The target is acylphosphatase from Hyphomicrobiales.

Target sequence: MRARATMVFRGVFAPESFAEFMRHRAARLSIAARPRRLEDARIEVEVEGDADLVDMFEMACSLGPLDCLVLDVERVGSEPGSRR

Starting nanobody, numbered sequentially along the chain: EVQLVESGGGLVQAGGSLRLSCAASGFTIGGDAADWYRQAPGKQRVVVASIIGKSYREYSNSVKGRFTISRDNAKNTVYLQMNSLKPEDTAVYYCAAYDFESPYDAYDYWGQGTQVTVSS

In silico complex, binder last:
């Protein structure tokens, strides 16, 4: 089962550190993760892959690296596999 | 009307360089993500470079070290500097730009493409 979503993380971020964390986790889970916004208080990432693995990616990123504090995460308005 | 227009393609000998431009109108690229894709004849369109925020850049392994993505916000334009070009870089190159309307859907806009041909 395939999913595509944009995830919005809110918190206190070191943006490059969080981007590297996401890249590493996505590679290990064999999902696509494309950072779309990288700011001190907000990270947006487009993800695509197996729905269960996308869920695992979200959970891992909600813990984040030691230099980031994730306060909230939501998925926004994309249908699985249909964006573009 | 939102529009992305790629330019700067052409015919170049192997080892040469080209600089592609992607000019946006009808919206501001800003610090949102922008990508360059390419599509070789008979192949799927694949991403080759992305720029996100101030300084975060990603490249495919096939172009890393040879291509550089950049952005000039004053001109609302994204660039792709292509150095050390190889025949396998021959493709139509497309610019795509991320537009996010929170709390709504995220969208990409696409240009019409510019042909790059690298001869041996």
């Amino acid at each position: 089962m395939r999913a595509r979503a944009t995830m919005v993380f809110r918190g206190v971020f070191a943006p490059e550190s969080f981007a590297e964390f996401m890249r590493h986790r996505a590679a290990r889970l064999s999902i696509a993760a494309r950072p779309r916004r990288l700011e001190d208080a907000r990270i947006e990432v487009e993800v695509e892959g197996d729905a269960d693995l996308v869920d695992m990616f979200e959970m891992a990123c909600s813990l984040g690296p030691l230099d980031c504090l994730v306060l909230d995460v939501e998925r926004v308005g994309s249908e699985p596999g249909s964006r573009r | 009307e939102v529009q992305l227009v790629e330019s700067g393609g052409g015919l170049v000998q192997a080892g040469g360089s080209l600089r592609l431009s992607c000019a946006a109108s009808g919206f501001t690229i800003g610090g949102d993500a922008a990508d360059w894709y390419r599509q070789a004849p008979g192949k799927q369109r694949v991403v080759v470079a992305s720029i996100i925020g101030k300084s975060y850049r990603e490249y495919s392994n096939s172009v890393k070290g040879r291509f550089t993505i950049s952005r000039d916000n004053a001109k609302n334009t994204v660039y792709l500097q292509m150095n050390s070009l190889k025949p396998e870089d021959t493709a139509v190159y497309y610019c795509a730009a991320y537009d996010f309307e929170s709390p709504y859907d995220a969208y990409d806009y696409w240009g019409q493409g510019t042909q790059v041909t690298v001869s041996s």

All structures and substitution effects described here come from computational prediction, not from measurement.

## Design 1: Y56W

Y56, in the binder's CDR2, rests against target A19 and L38. With Y56W the modelled interface improves, and this design becomes the running best. W56 keeps both contacts and also reaches target E16, E20 and R23. The larger indole ring probably covers more of this helix, including the nonpolar stems of its charged side chains.

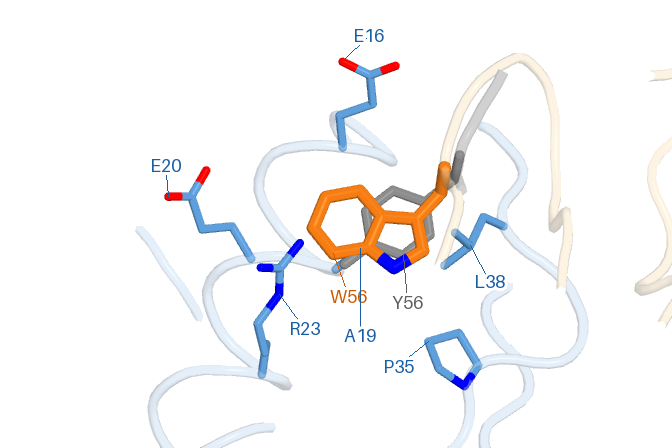
Y56W beside target E16, A19, E20, R23 and L38, with the old side chain in gray, the new one in orange and target residues in blue. Here and below, any dashes link polar atoms that lie close in one sampled model; some don't hold up in repeat predictions, and the text doesn't count them.

## Design 2: Y98W and P103E

Both substitutions fall in CDR3. Y98 lies against target R36 and hydrogen-bonds to target E44, while P103 only grazes target E74 and V76. The modelled interface deteriorates, and the pair is dropped.

W98 still meets R36 but loses the hydrogen bond, and E103 finds no lasting partner. Removing the tyrosine hydroxyl is a plausible cause, although the two effects cannot be separated.

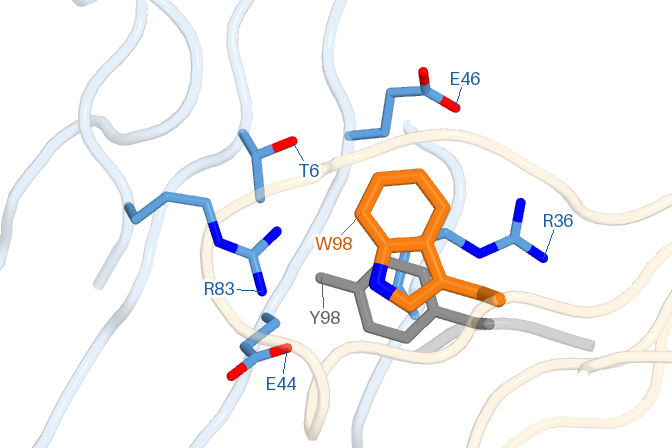
Y98W with target R36, E44 and E46.

## Design 3: A33G and Y98F

A33 in CDR1 sits against target R36, and their backbones share a hydrogen bond. Y98 touches the same arginine and bonds to target E44. Together, A33G and Y98F make the modelled interface deteriorate sharply, so neither is kept.

The binder can no longer be placed reliably on the target. Glycine may loosen the paired backbone, and phenylalanine lacks the hydroxyl for E44. Either loss could be responsible.

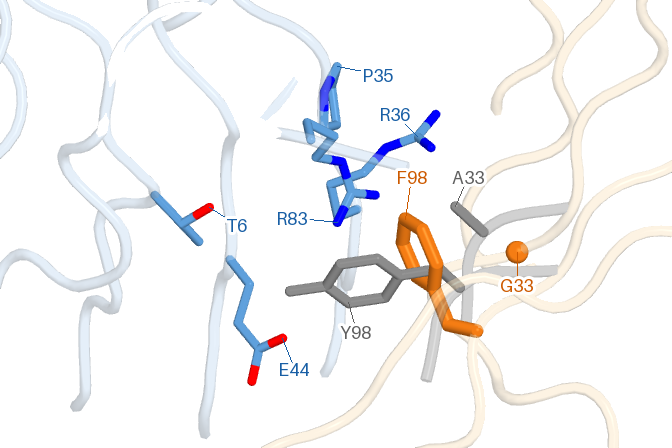
A33G and Y98F laid onto the earlier design's pose, near target P35, R36 and E44.

## Design 4: A33E

Here the only substitution is at binder A33, the backbone partner of target R36. The result is a large deterioration of the modelled interface, and alanine stays.

The prediction gives no dependable binding arrangement. Although glutamate might seem a match for target R34 and R36, the position probably has little room for a long, charged side chain.

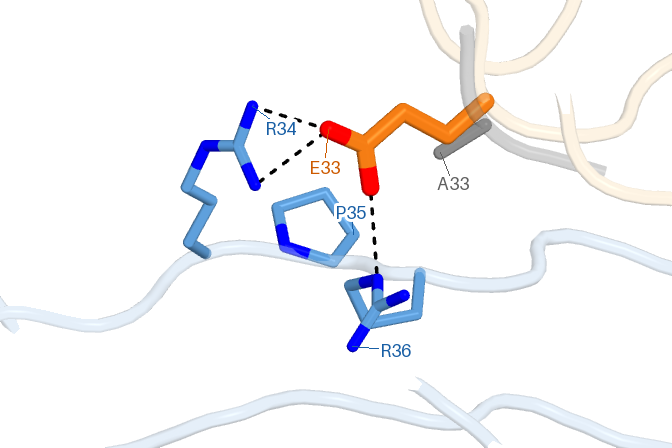
A33E with target R34, P35 and R36.

## Design 5: A33W and D108Q

A33W replaces the alanine against target R36, while D108Q neutralizes a CDR3 residue that forms a salt bridge with target R83 in the running best. The modelled interface deteriorates severely, and both are discarded.

The binder's placement is too uncertain to read new contacts. Tryptophan may crowd the backbone pairing, and losing the salt bridge may add to the cost.

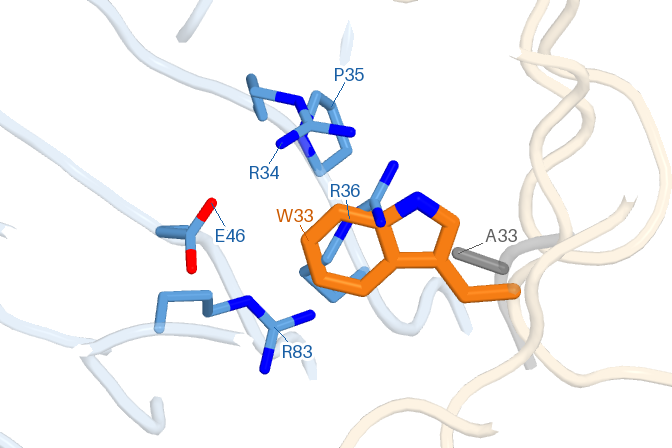
A33W superimposed on the earlier design's pose, beside target R34, P35 and R36.

## Design 6: I52Q and F100V

I52 in CDR2 lies across the target strand from P35 to L38, and F100 in CDR3 leans on target E44. With glutamine and valine in their places, the modelled interface deteriorates greatly. The running best is unchanged.

No convincing pose emerges. A polar amide may be a poor replacement for isoleucine's nonpolar contact with the strand, though the smaller residue at binder position 100 could also matter.

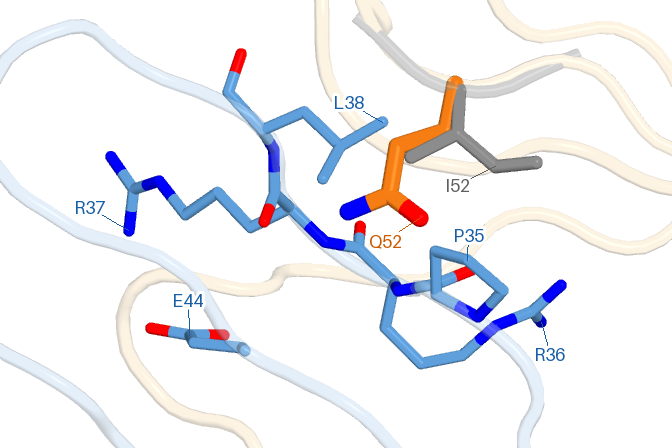
I52Q laid onto the earlier design's pose, with target P35, R36, R37 and L38.

## Design 7: G53L and F100E

G53 in CDR2 just brushes target L38, and binder F100 contacts target E44. Introducing G53L and F100E causes a steep deterioration of the modelled interface, so neither carries forward.

The complex has no well-defined arrangement. Leucine may not fit where glycine sits, and E100 would put a negative charge beside target E44. Their shares of the loss are unknown.

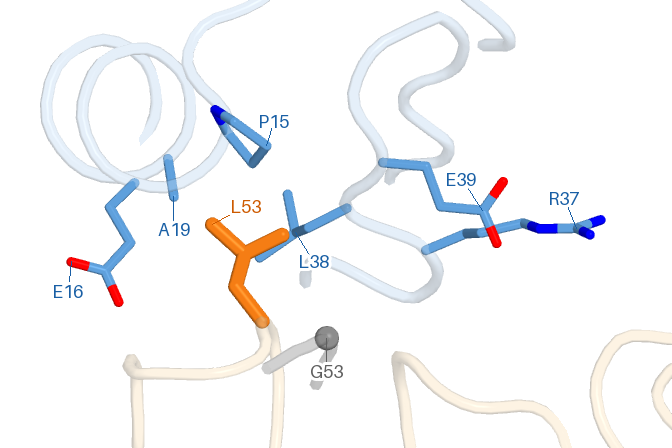
G53L superimposed on the earlier design's pose, near target E16, R37, L38 and E39.

## Design 8: D32Q

D32 in CDR1 forms a salt bridge with target R37 but also lies close to the negative charge of target E39. The modelled interface improves with D32Q, which joins Y56W in the running best.

Q32 makes only glancing contact with target R36 and R37. Relief from repulsion by E39 seems to outweigh the lost salt bridge, a reminder to judge a charge against all of its neighbors.

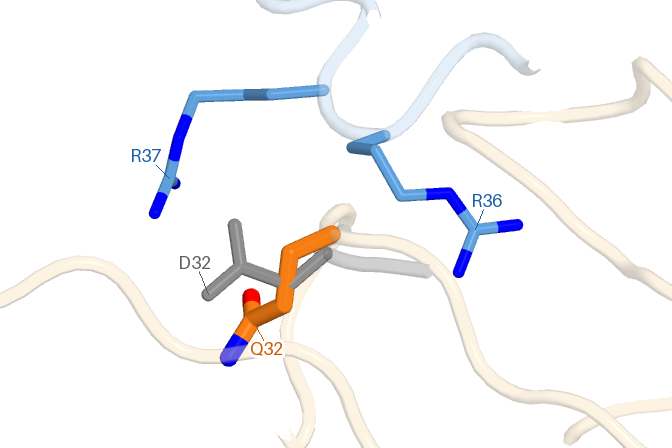
D32Q with target R36 and R37.

## Design 9: I52V

This substitution trims one carbon from binder I52, which covers target P35 through L38. The modelled interface deteriorates, and isoleucine is retained.

V52 touches the same residues, so the contacts alone do not explain the difference. The shorter side chain may fill the space less snugly.

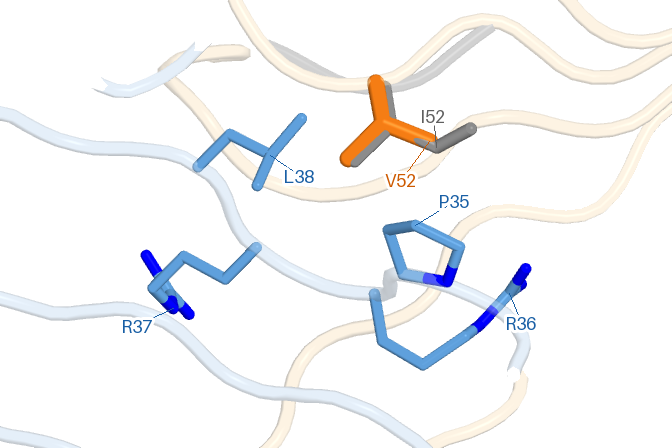
I52V against target P35, R36, R37 and L38.

## Design 10: S55N

S55 in CDR2 hydrogen-bonds to E16 on the target helix. When it becomes asparagine, the modelled interface deteriorates, and the substitution is set aside.

N55 has no consistent target contact, and the binder shifts. Binder A33 loses its backbone bond to target R36, and binder Y98 loses contact with that arginine. Binder F100 moves from target E44 to R37, while binder D108 gains a salt bridge with target R83. The short serine hydroxyl probably helps hold the whole binder in position.

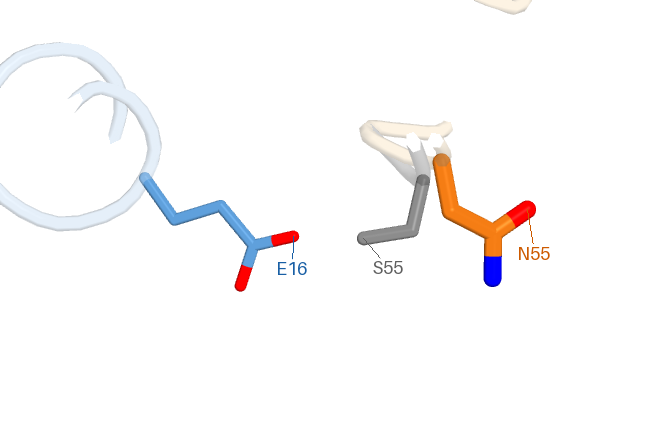
S55N beside target E16.

## Design 11: F100R and P103D

In the running best, binder F100 rests on target E44 and V76, while binder P103 has no stable contact. With F100R and P103D the modelled interface improves, and both enter the running best.

R100 forms a salt bridge with target E44. D103 pairs with target R10 and R42 and touches V76, though it sits near the like charge of E74. Binder Q32 also settles against target R37 and hydrogen-bonds to it. Better charge matching across the sheet is the likely reason, but neither substitution can be credited alone.

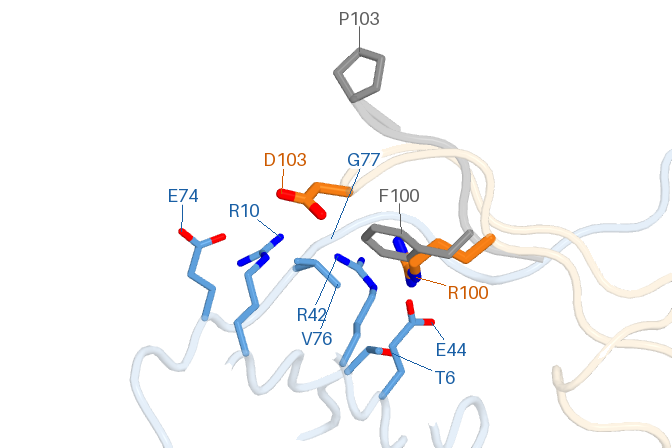
F100R and P103D with target R10, R42, E44, E74 and V76.

## Design 12: A34M and D105N

Neither A34 in CDR1 nor D105 in CDR3 makes sustained contact with the target. Replacing them with methionine and asparagine improves the modelled interface, giving a new running best.

The new residues also lack steady target partners. Elsewhere, binder G31 gains a backbone hydrogen bond with target L38 and binder R100 reaches target V76, while binder Q32 loses its contacts with target R37. The effect appears indirect, perhaps through loop shape, and the contacts do not reveal which substitution matters.

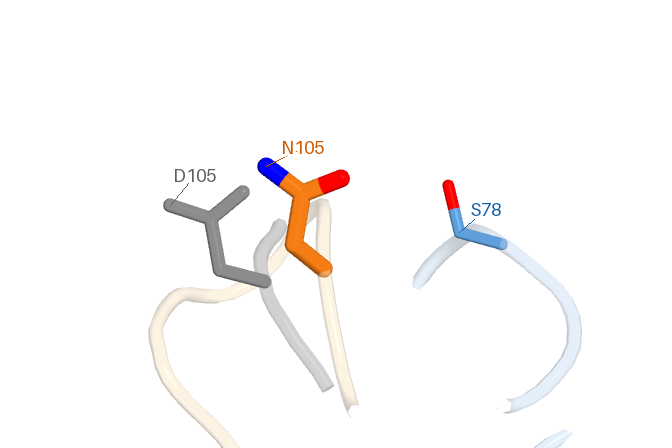
D105N near target S78.

## Design 13: A33Q and D103H

Binder A33 pairs with the backbone of target R36. Binder D103 now touches target V76, shares a backbone hydrogen bond with G77 and remains near E74. The modelled interface deteriorates sharply under A33Q and D103H, and both are rejected.

Q33 keeps the backbone pairing and adds hydrogen bonds to target R34 and R36, whereas H103 disengages. The binder shifts, bringing its G31 to target E39 and its K54 to target E16. However, binder D35 loses its salt bridges with target R34 and R36, and binder Y37 loses its hydrogen bond to R34. Glutamine may displace these partners from the arginines, though the loss at position 103 could contribute too.

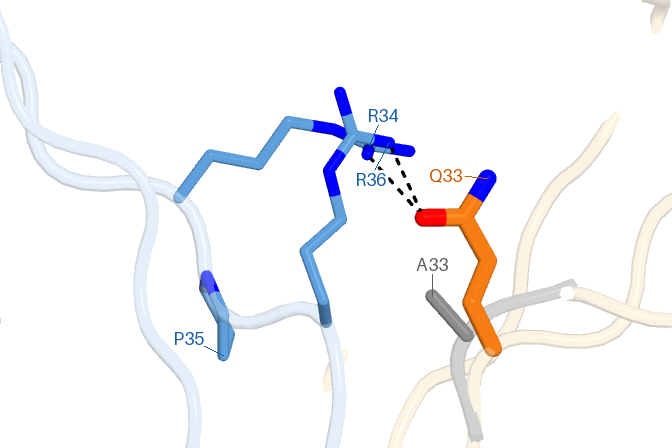
A33Q with target R34, P35 and R36.

## Design 14: E58R and R100D

These substitutions reverse two binder charges. E58 in CDR2 touches target P35, and R100 lies along target E44 and V76, forming a salt bridge with E44. A large deterioration of the modelled interface follows, so the running best stands.

No reliable pose is predicted. D100 would probably repel E44, while the part played by E58R is unresolved.

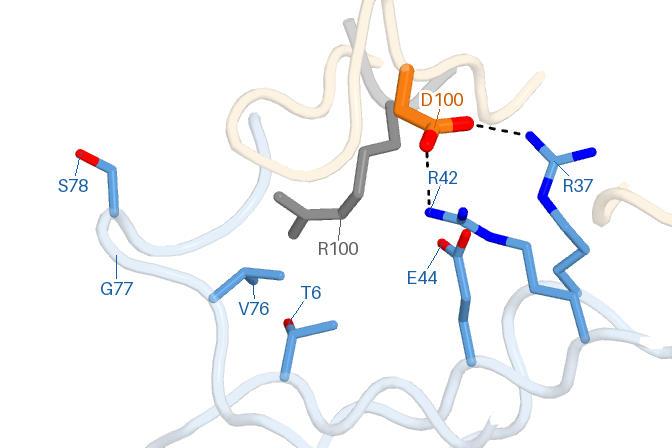
R100D with target R37, R42, E44 and V76.

## Design 15: I52E

I52E puts a carboxylate where the binder's isoleucine spans target P35 through L38. The modelled interface deteriorates severely, and I52 remains.

The prediction cannot settle on a placement for the binder. Despite the nearby target arginines, this site appears to call for nonpolar bulk. That reading fits the milder loss with valine and the large loss in the design containing I52Q.

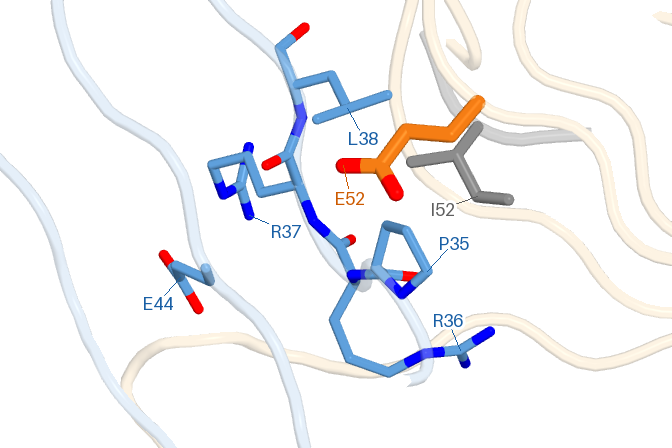
I52E laid onto the earlier design's pose, with target P35, R36, R37 and L38.

## Design 16: D103S and N105D

Binder D103 contacts target V76 and the backbone of G77, close to E74, while binder N105 has no regular partner. With D103S and a return to aspartate at 105, the modelled interface is essentially unchanged, and the running best is kept.

S103 only skims target R10, E74, V76 and G77, and D105 makes no lasting contact. Both positions may be fairly tolerant, or reduced repulsion from E74 may offset the lost contacts.

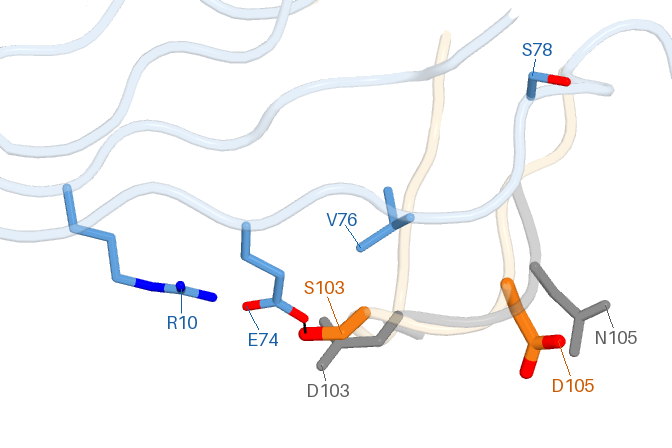
D103S and N105D with target R10, E74, V76 and S78.

## The best design

Design 12 is the best overall, and its modelled interface is confidently predicted and greatly improved over the start. It carries D32Q, A34M, Y56W, F100R, P103D and D105N.

Final sequence: EVQLVESGGGLVQAGGSLRLSCAASGFTIGGQAMDWYRQAPGKQRVVVASIIGKSWREYSNSVKGRFTISRDNAKNTVYLQMNSLKPEDTAVYYCAAYDRESDYNAYDYWGQGTQVTVSS

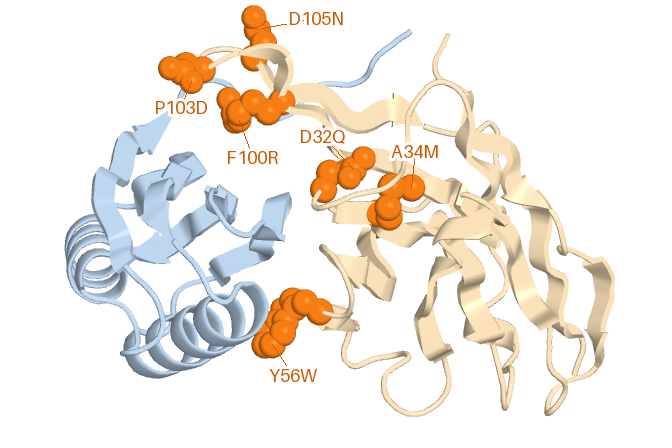
The whole final complex, with the target in pale blue, the binder in pale orange and side chains that differ from the start as orange spheres.

## What the predictions favor

The predictions favor a binder anchored along the target strand from R34 to L38. Binder G31 and A33 pair with its backbone, D35 and framework Y37 engage its arginines, and I52 covers it. Alanine is preferred at 33 and isoleucine at 52, where even valine falls short.

Against the target helix, the favored binder residues are a large aromatic, W56, and a small hydrogen-bond donor, S55. In CDR3, Y98 offers a hydroxyl and R100 a positive charge to target E44, although both positions were varied only alongside other substitutions. Binder D99 and residues 106 to 109 extend the interface to target G81 and R83. A neutral glutamine is preferred to aspartate at binder position 32, near target E39.

The predictions argue against long or bulky side chains at binder position 33, polar or charged ones at 52, asparagine at 55 and, more tentatively, acids at 100 or loss of the hydroxyl at 98. New hydrogen bonds are unlikely to help if they come at the expense of the existing contacts with target R34 and R36.